The starting design is a nanobody modelled against a DUF4087 domain-containing protein from an unclassified Burkholderia, and it sits on a surface made mostly of loops.

Target sequence: MKIARTRCAMWVLGAALALTTAAEAAAAPVKRCGWLENPTPANWWLVDKDGSWTLSTMGNEPVPGLDEMPDMSTQGWVVTNAEEHGYGCACLDLEIDPHSREVTRIVAAKPLPLKRCKADKTLPAP

Starting nanobody: DVQLQESGGGLVQAGGSLRLSCAASGSVLSMGFVGWWRQAPGKEREFVARITIGGYTLLADSVKGRFTISIDSAENTLALQMNRLKPEDTAVYYCFAFRPRKYWGQGTQVTVSS

Numbering runs sequentially along each chain, without an antibody scheme. Every structure and outcome here is a computer prediction, and none has been measured.

In CDR1, Ser30 rests on the target's Glu83, while Phe33 covers its Ala42, Pro62, Leu66 and Asp67. In CDR2, Arg50 pairs with the target's Glu61 and Asp67, and Thr52, Ile53 and Tyr56 line its stretch from Met58 to Pro62. CDR3 lays Phe98 and Pro100 against the target's Trp44 and offers Arg99 and Tyr103 to its acidic Glu83–Glu84 loop. This design is the current lead until a mutant surpasses it.

The substitution Y56E, in CDR2, makes the nanobody much less likely to bind, by the model. Tyr56 lies along the target's Gly59, Asn60 and Glu61 and hydrogen-bonds to the Gly59 backbone, whereas the mutant cannot be placed reliably. Glutamate removes a flat ring and brings negative charge near the target's Glu61, and either could be responsible.

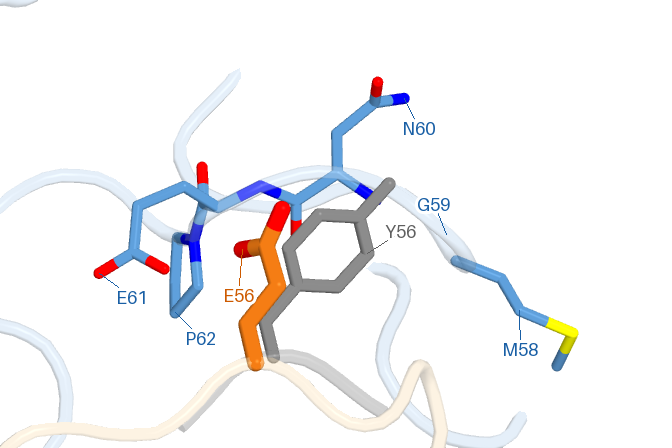
Y56E beside the target's Met58 to Pro62, with the old side chain in gray, the new one in orange and target residues in blue. Here and below, any dashes link polar atoms that lie close in one sampled model; some don't hold up in repeat predictions, and the text doesn't count them.

With K102F in CDR3, predicted binding becomes far less likely. Lys102 hydrogen-bonds to the backbone of the target's Asp67 and Met69. A phenyl ring has neither a donor group nor a positive charge for this acidic stretch, which may be why the model finds no dependable arrangement for the complex.

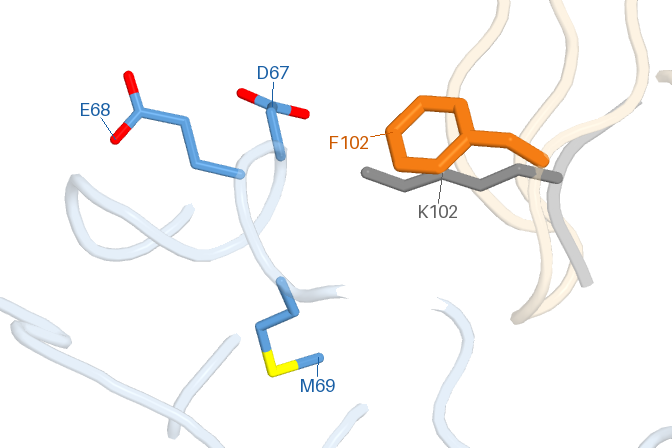
K102F, laid onto the earlier design's pose, near the target's Asp67, Glu68 and Met69.

P100F, also in CDR3, sharply lowers the modelled chance of binding. Pro100 nestles against the target's Trp44, Trp77 and Glu84, but with phenylalanine the docking becomes uncertain. Although tryptophans often welcome an aromatic neighbour, the space here is probably too small for one.

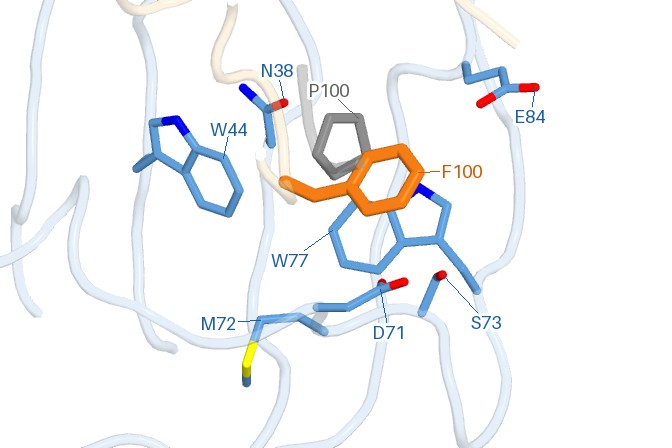
P100F among target residues including Trp44, Trp77 and Glu84.

The CDR1 mutant M31F is more likely to bind, by the model, and becomes the current lead. Neither methionine nor phenylalanine keeps a consistent contact with the target, so contacts do not explain the gain. The ring might help to settle the nanobody's own loop.

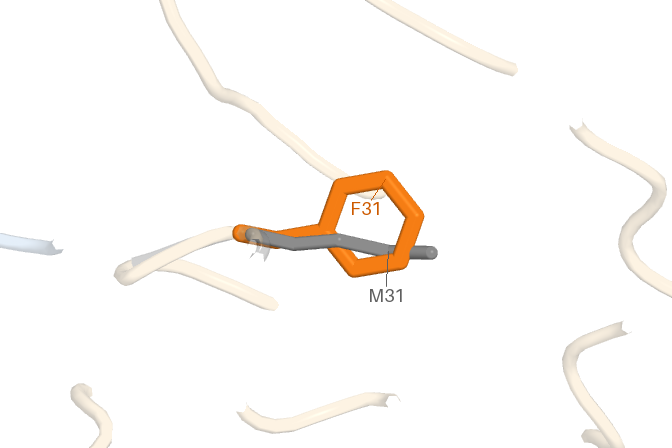
M31F, with no target residue close enough to be drawn.

Adding P100V raises the predicted likelihood of binding again, and it is carried forward. In the lead, Pro100 touches the target's Trp77 and Glu84. Valine keeps these, reaches Met72 and Ser73, and forms a backbone-to-backbone hydrogen bond with Met72. Unlike proline, it has a backbone NH to donate, and unlike phenylalanine it is compact, a combination that plausibly suits the site.

The change also spreads through the interface. The binder's Phe98 gains contact with the target's Leu66 and Asp67, while Arg50 lets go of Asp67 and Lys102 loses its bond to Met69.

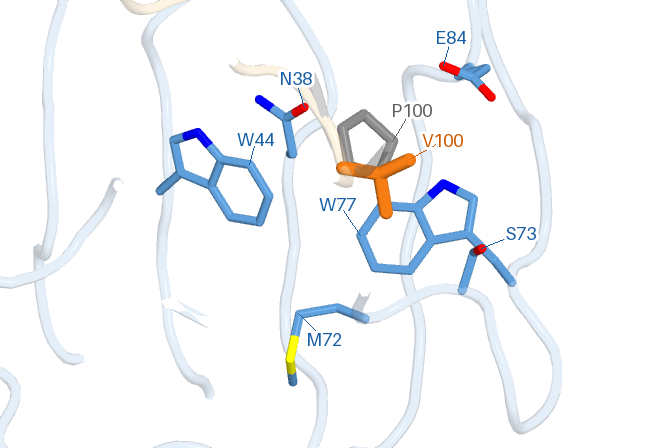
P100V with the target's Trp44, Met72, Ser73, Trp77 and Glu84.

G54N in CDR2 leaves the design much less likely to bind in the model. Gly54 only grazes the target's Met58, whereas asparagine rests against it and hydrogen-bonds to its backbone. However, the binder's Tyr56 stops packing against the target's Gly59. The added side chain may crowd the loop or disfavour a turn that glycine adopts easily.

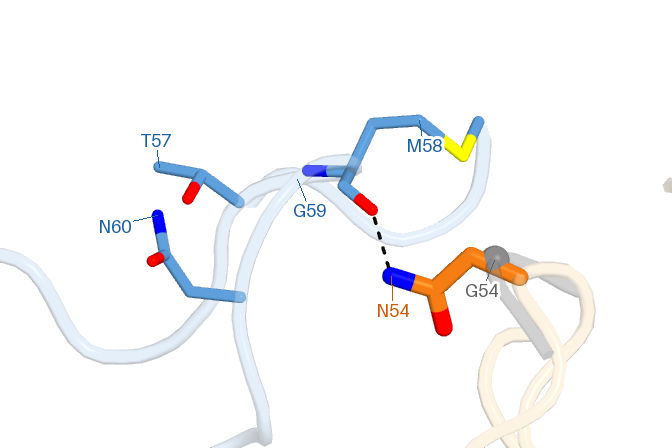
G54N next to the target's Thr57 to Asn60.

Y56F leaves the predicted chance of binding about the same, and the lead keeps its tyrosine. Phenylalanine gives up the hydrogen bond to the target's Gly59 but still lies along Gly59, Asn60 and Glu61. Taken with Y56E, this suggests that the ring matters more than its hydroxyl.

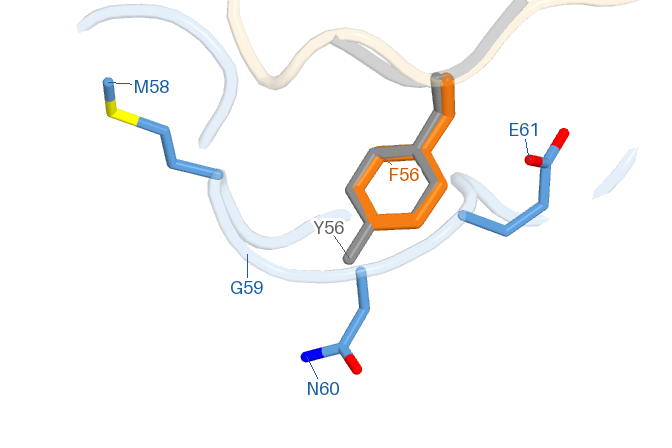
Y56F along the target's Met58 to Glu61.

The conservative CDR2 substitution R50K is less likely to bind, according to the model. Arg50 forms a salt bridge with the target's Glu61, while lysine pairs with Asp67 instead. Charge alone therefore seems insufficient, and arginine's longer reach and broad guanidinium group may be what hold Glu61.

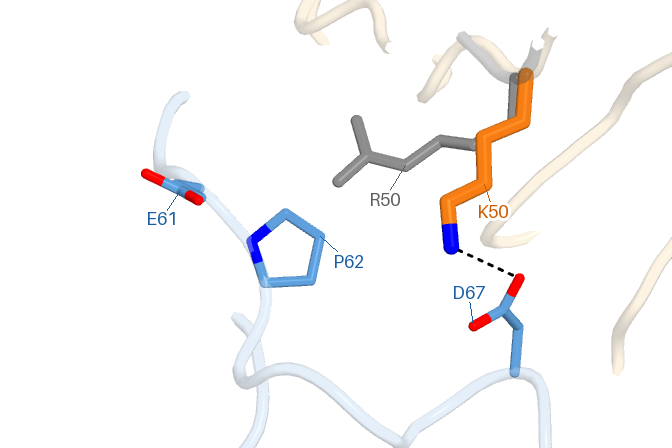
R50K near the target's Glu61, Pro62 and Asp67.

For S27M in CDR1, the modelled likelihood of binding falls. Both serine and methionine merely brush the target's Glu83, so the contacts give no clear reason. A hydrophobic side chain may be poorly placed at this polar edge.

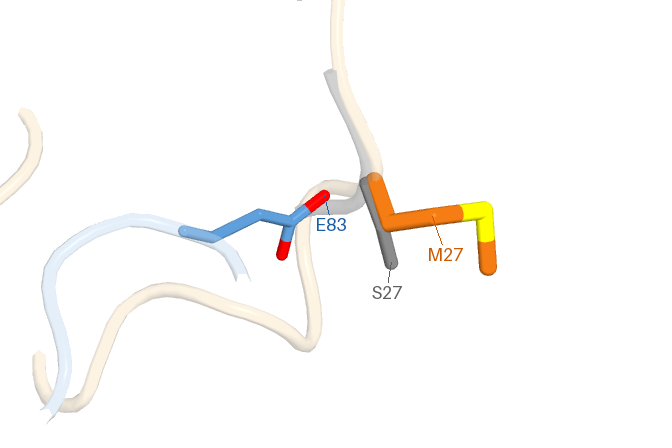
S27M near the target's Glu83.

T52I, in CDR2, is predicted to be far less likely to bind. Thr52 touches the target's Pro62, and isoleucine extends this to Asn60 and Glu61. The binder's neighbouring Ile53 gains a backbone hydrogen bond with the target's Gly59 but leaves Pro41 and Ala42, and Tyr56 loses its bond to Gly59. The larger residue appears to shift CDR2, buying local contact at the expense of the hydrophobic seat of Ile53.

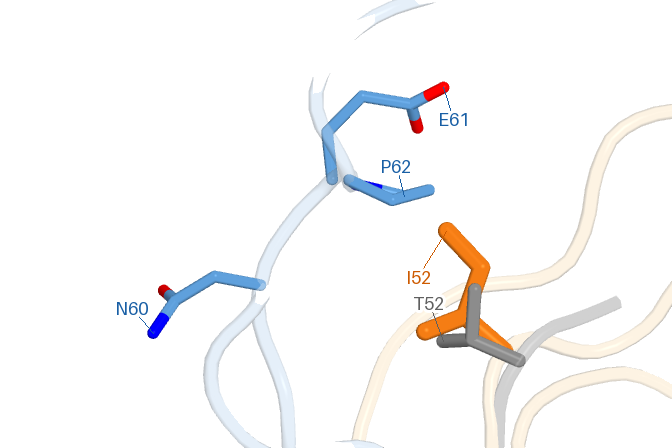
T52I against the target's Asn60, Glu61 and Pro62.

With F33M in CDR1, the model finds binding more likely, and this mutant takes over as the current lead. Phe33 contacts the target's Pro62, Leu66 and Asp67, and methionine keeps Pro62 and Asp67 but not Leu66. The binder's Arg99 also slips off the target's His85. Lost contacts do not account for an improvement, though a flexible side chain may fit this space with less strain than a rigid ring.

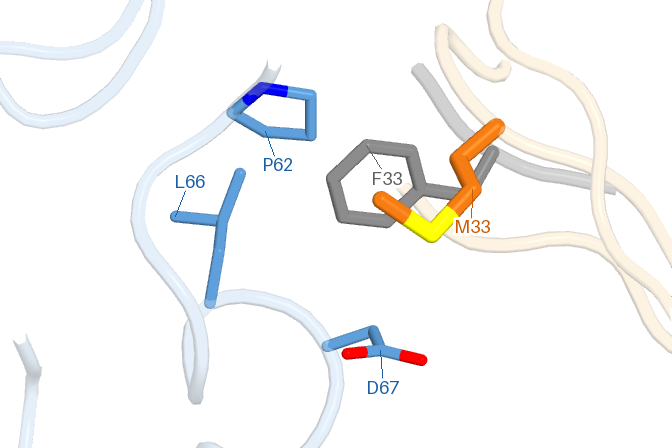
F33M with the target's Pro62, Leu66 and Asp67.

Back in CDR2, G54I greatly reduces the computed chance of binding. Isoleucine presses on the target's Met58 and Gly59, where glycine hardly makes contact, and the binder's Arg50 comes away from the target's Pro62. Since polar and hydrophobic replacements both fare badly, the position probably needs glycine's small size or backbone freedom.

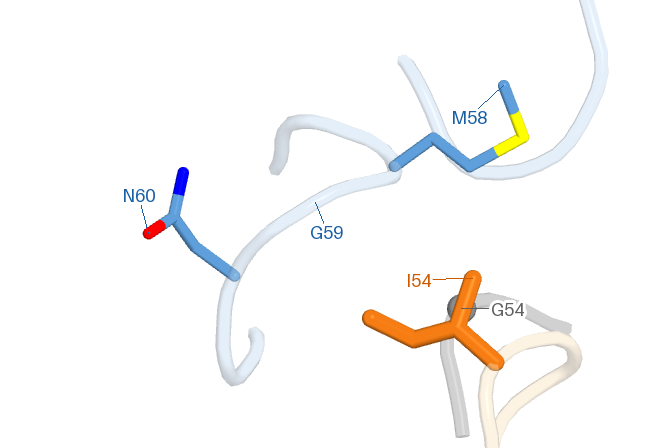
G54I beside the target's Met58, Gly59 and Asn60.

The CDR1 mutant S30G is about as likely to bind as the lead, by the model, and is not adopted. Ser30 rests on and hydrogen-bonds to the target's Glu83, and its backbone bonds to His85. Glycine keeps only the backbone bond, and the binder's Arg101 loses its links to the target's Ser73 and Glu84. These polar contacts seem to contribute little on balance, perhaps because water can replace them.

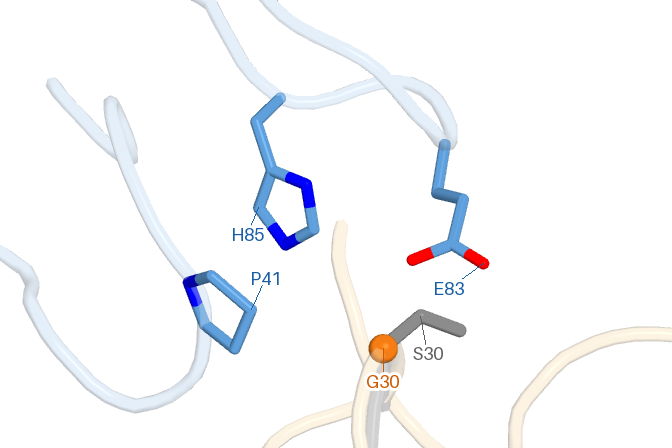
S30G near the target's Pro41, Glu83 and His85.

F98Y in CDR3 makes predicted binding less likely. Tyrosine preserves the packing of Phe98 against the target's Trp44, Leu66 and Asp67 and adds a hydrogen bond to the Leu66 backbone. That bond may not repay the cost of fitting a hydroxyl into a snug, largely hydrophobic site.

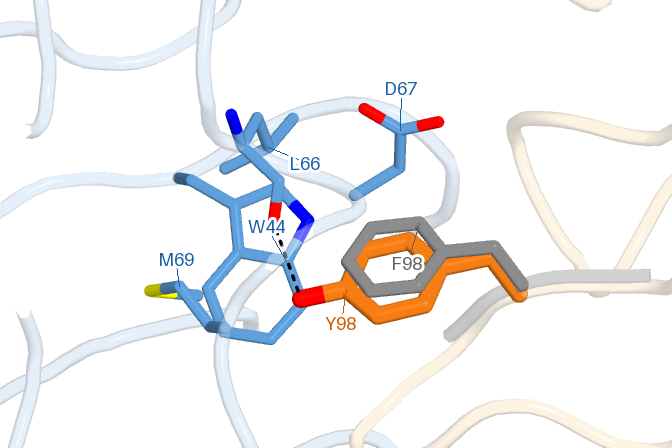
F98Y among the target's Trp44, Leu66, Asp67 and Met69.

F98W is also less likely to bind, by the model. Tryptophan keeps the same target neighbours and reaches Met69, while the binder's Arg99 regains the target's His85. Both enlargements of the ring add contact yet fare worse, suggesting that phenylalanine already fills the available room.

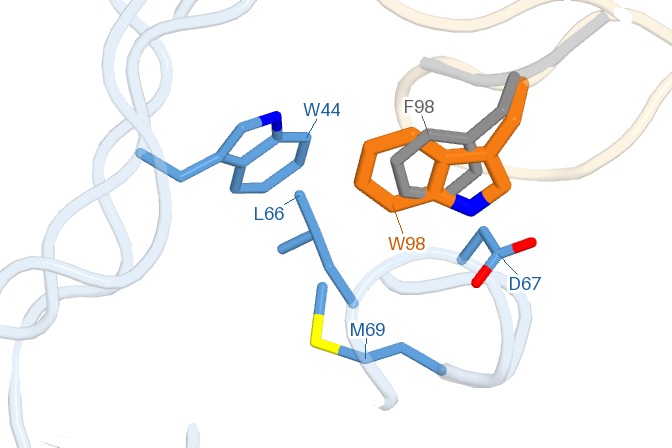
F98W among the target's Trp44, Leu66, Asp67 and Met69.

S27I, in CDR1, brings a steep drop in the modelled likelihood of binding. Isoleucine, like serine, only skims the target's Glu83, but the loop's contacts rearrange. The binder's Val28 backbone bonds to Glu83 and Phe31 meets the target's Pro41, while Ser30 loses both Glu83 and His85. Because S30G tolerates losing the Glu83 contacts, the His85 bond or the loop's overall shape is the likelier issue. As with methionine, hydrophobic bulk seems unwelcome here.

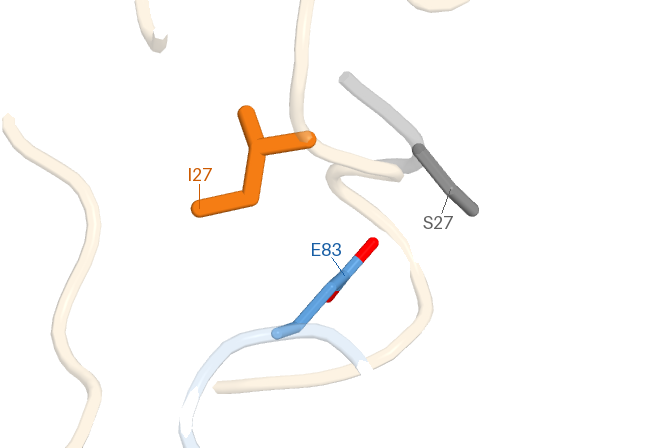
S27I near the target's Glu83.

The best design overall carries M31F, F33M and P100V. By the model it is far more likely to bind than the starting nanobody, and its interface is predicted with confidence.

Final nanobody: DVQLQESGGGLVQAGGSLRLSCAASGSVLSFGMVGWWRQAPGKEREFVARITIGGYTLLADSVKGRFTISIDSAENTLALQMNRLKPEDTAVYYCFAFRVRKYWGQGTQVTVSS

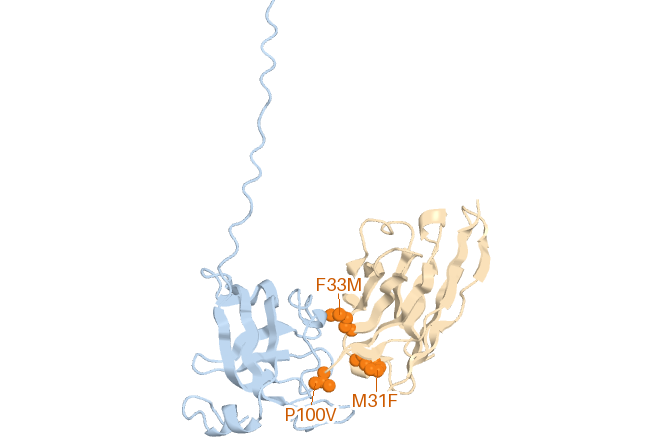
The final complex, with the target in pale blue, the binder in pale orange and side chains that differ from the start as orange spheres.

For this target, the predictions favor closely fitted hydrophobic residues surrounded by positive charge. In CDR3, that means phenylalanine at 98 against the target's Trp44 and Leu66, and compact valine at 100, beside its Trp77 and bonded to its Met72 backbone. Lys102 belongs by the target's Asp67, and Arg99, Arg101 and Tyr103 engage its Glu84, although these last residues were never varied.

In CDR2, the model favors arginine at 50 for the target's Glu61, threonine at 52, glycine at 54 and an aromatic ring at 56, with Ile53 seated on the target's Pro41, Ala42 and Met58. In CDR1, it prefers methionine at 33 against the target's Pro62 and Asp67, phenylalanine at 31 and serine at 27, while position 30 accepts serine or glycine.

The predictions argue against an acidic residue at 56, a ring at 100 or 102, larger rings at 98, and added bulk at 27, 52 or 54. On this surface, extra contacts often accompany poorer predicted binding, so a side chain that fits is a better choice than one that simply touches more.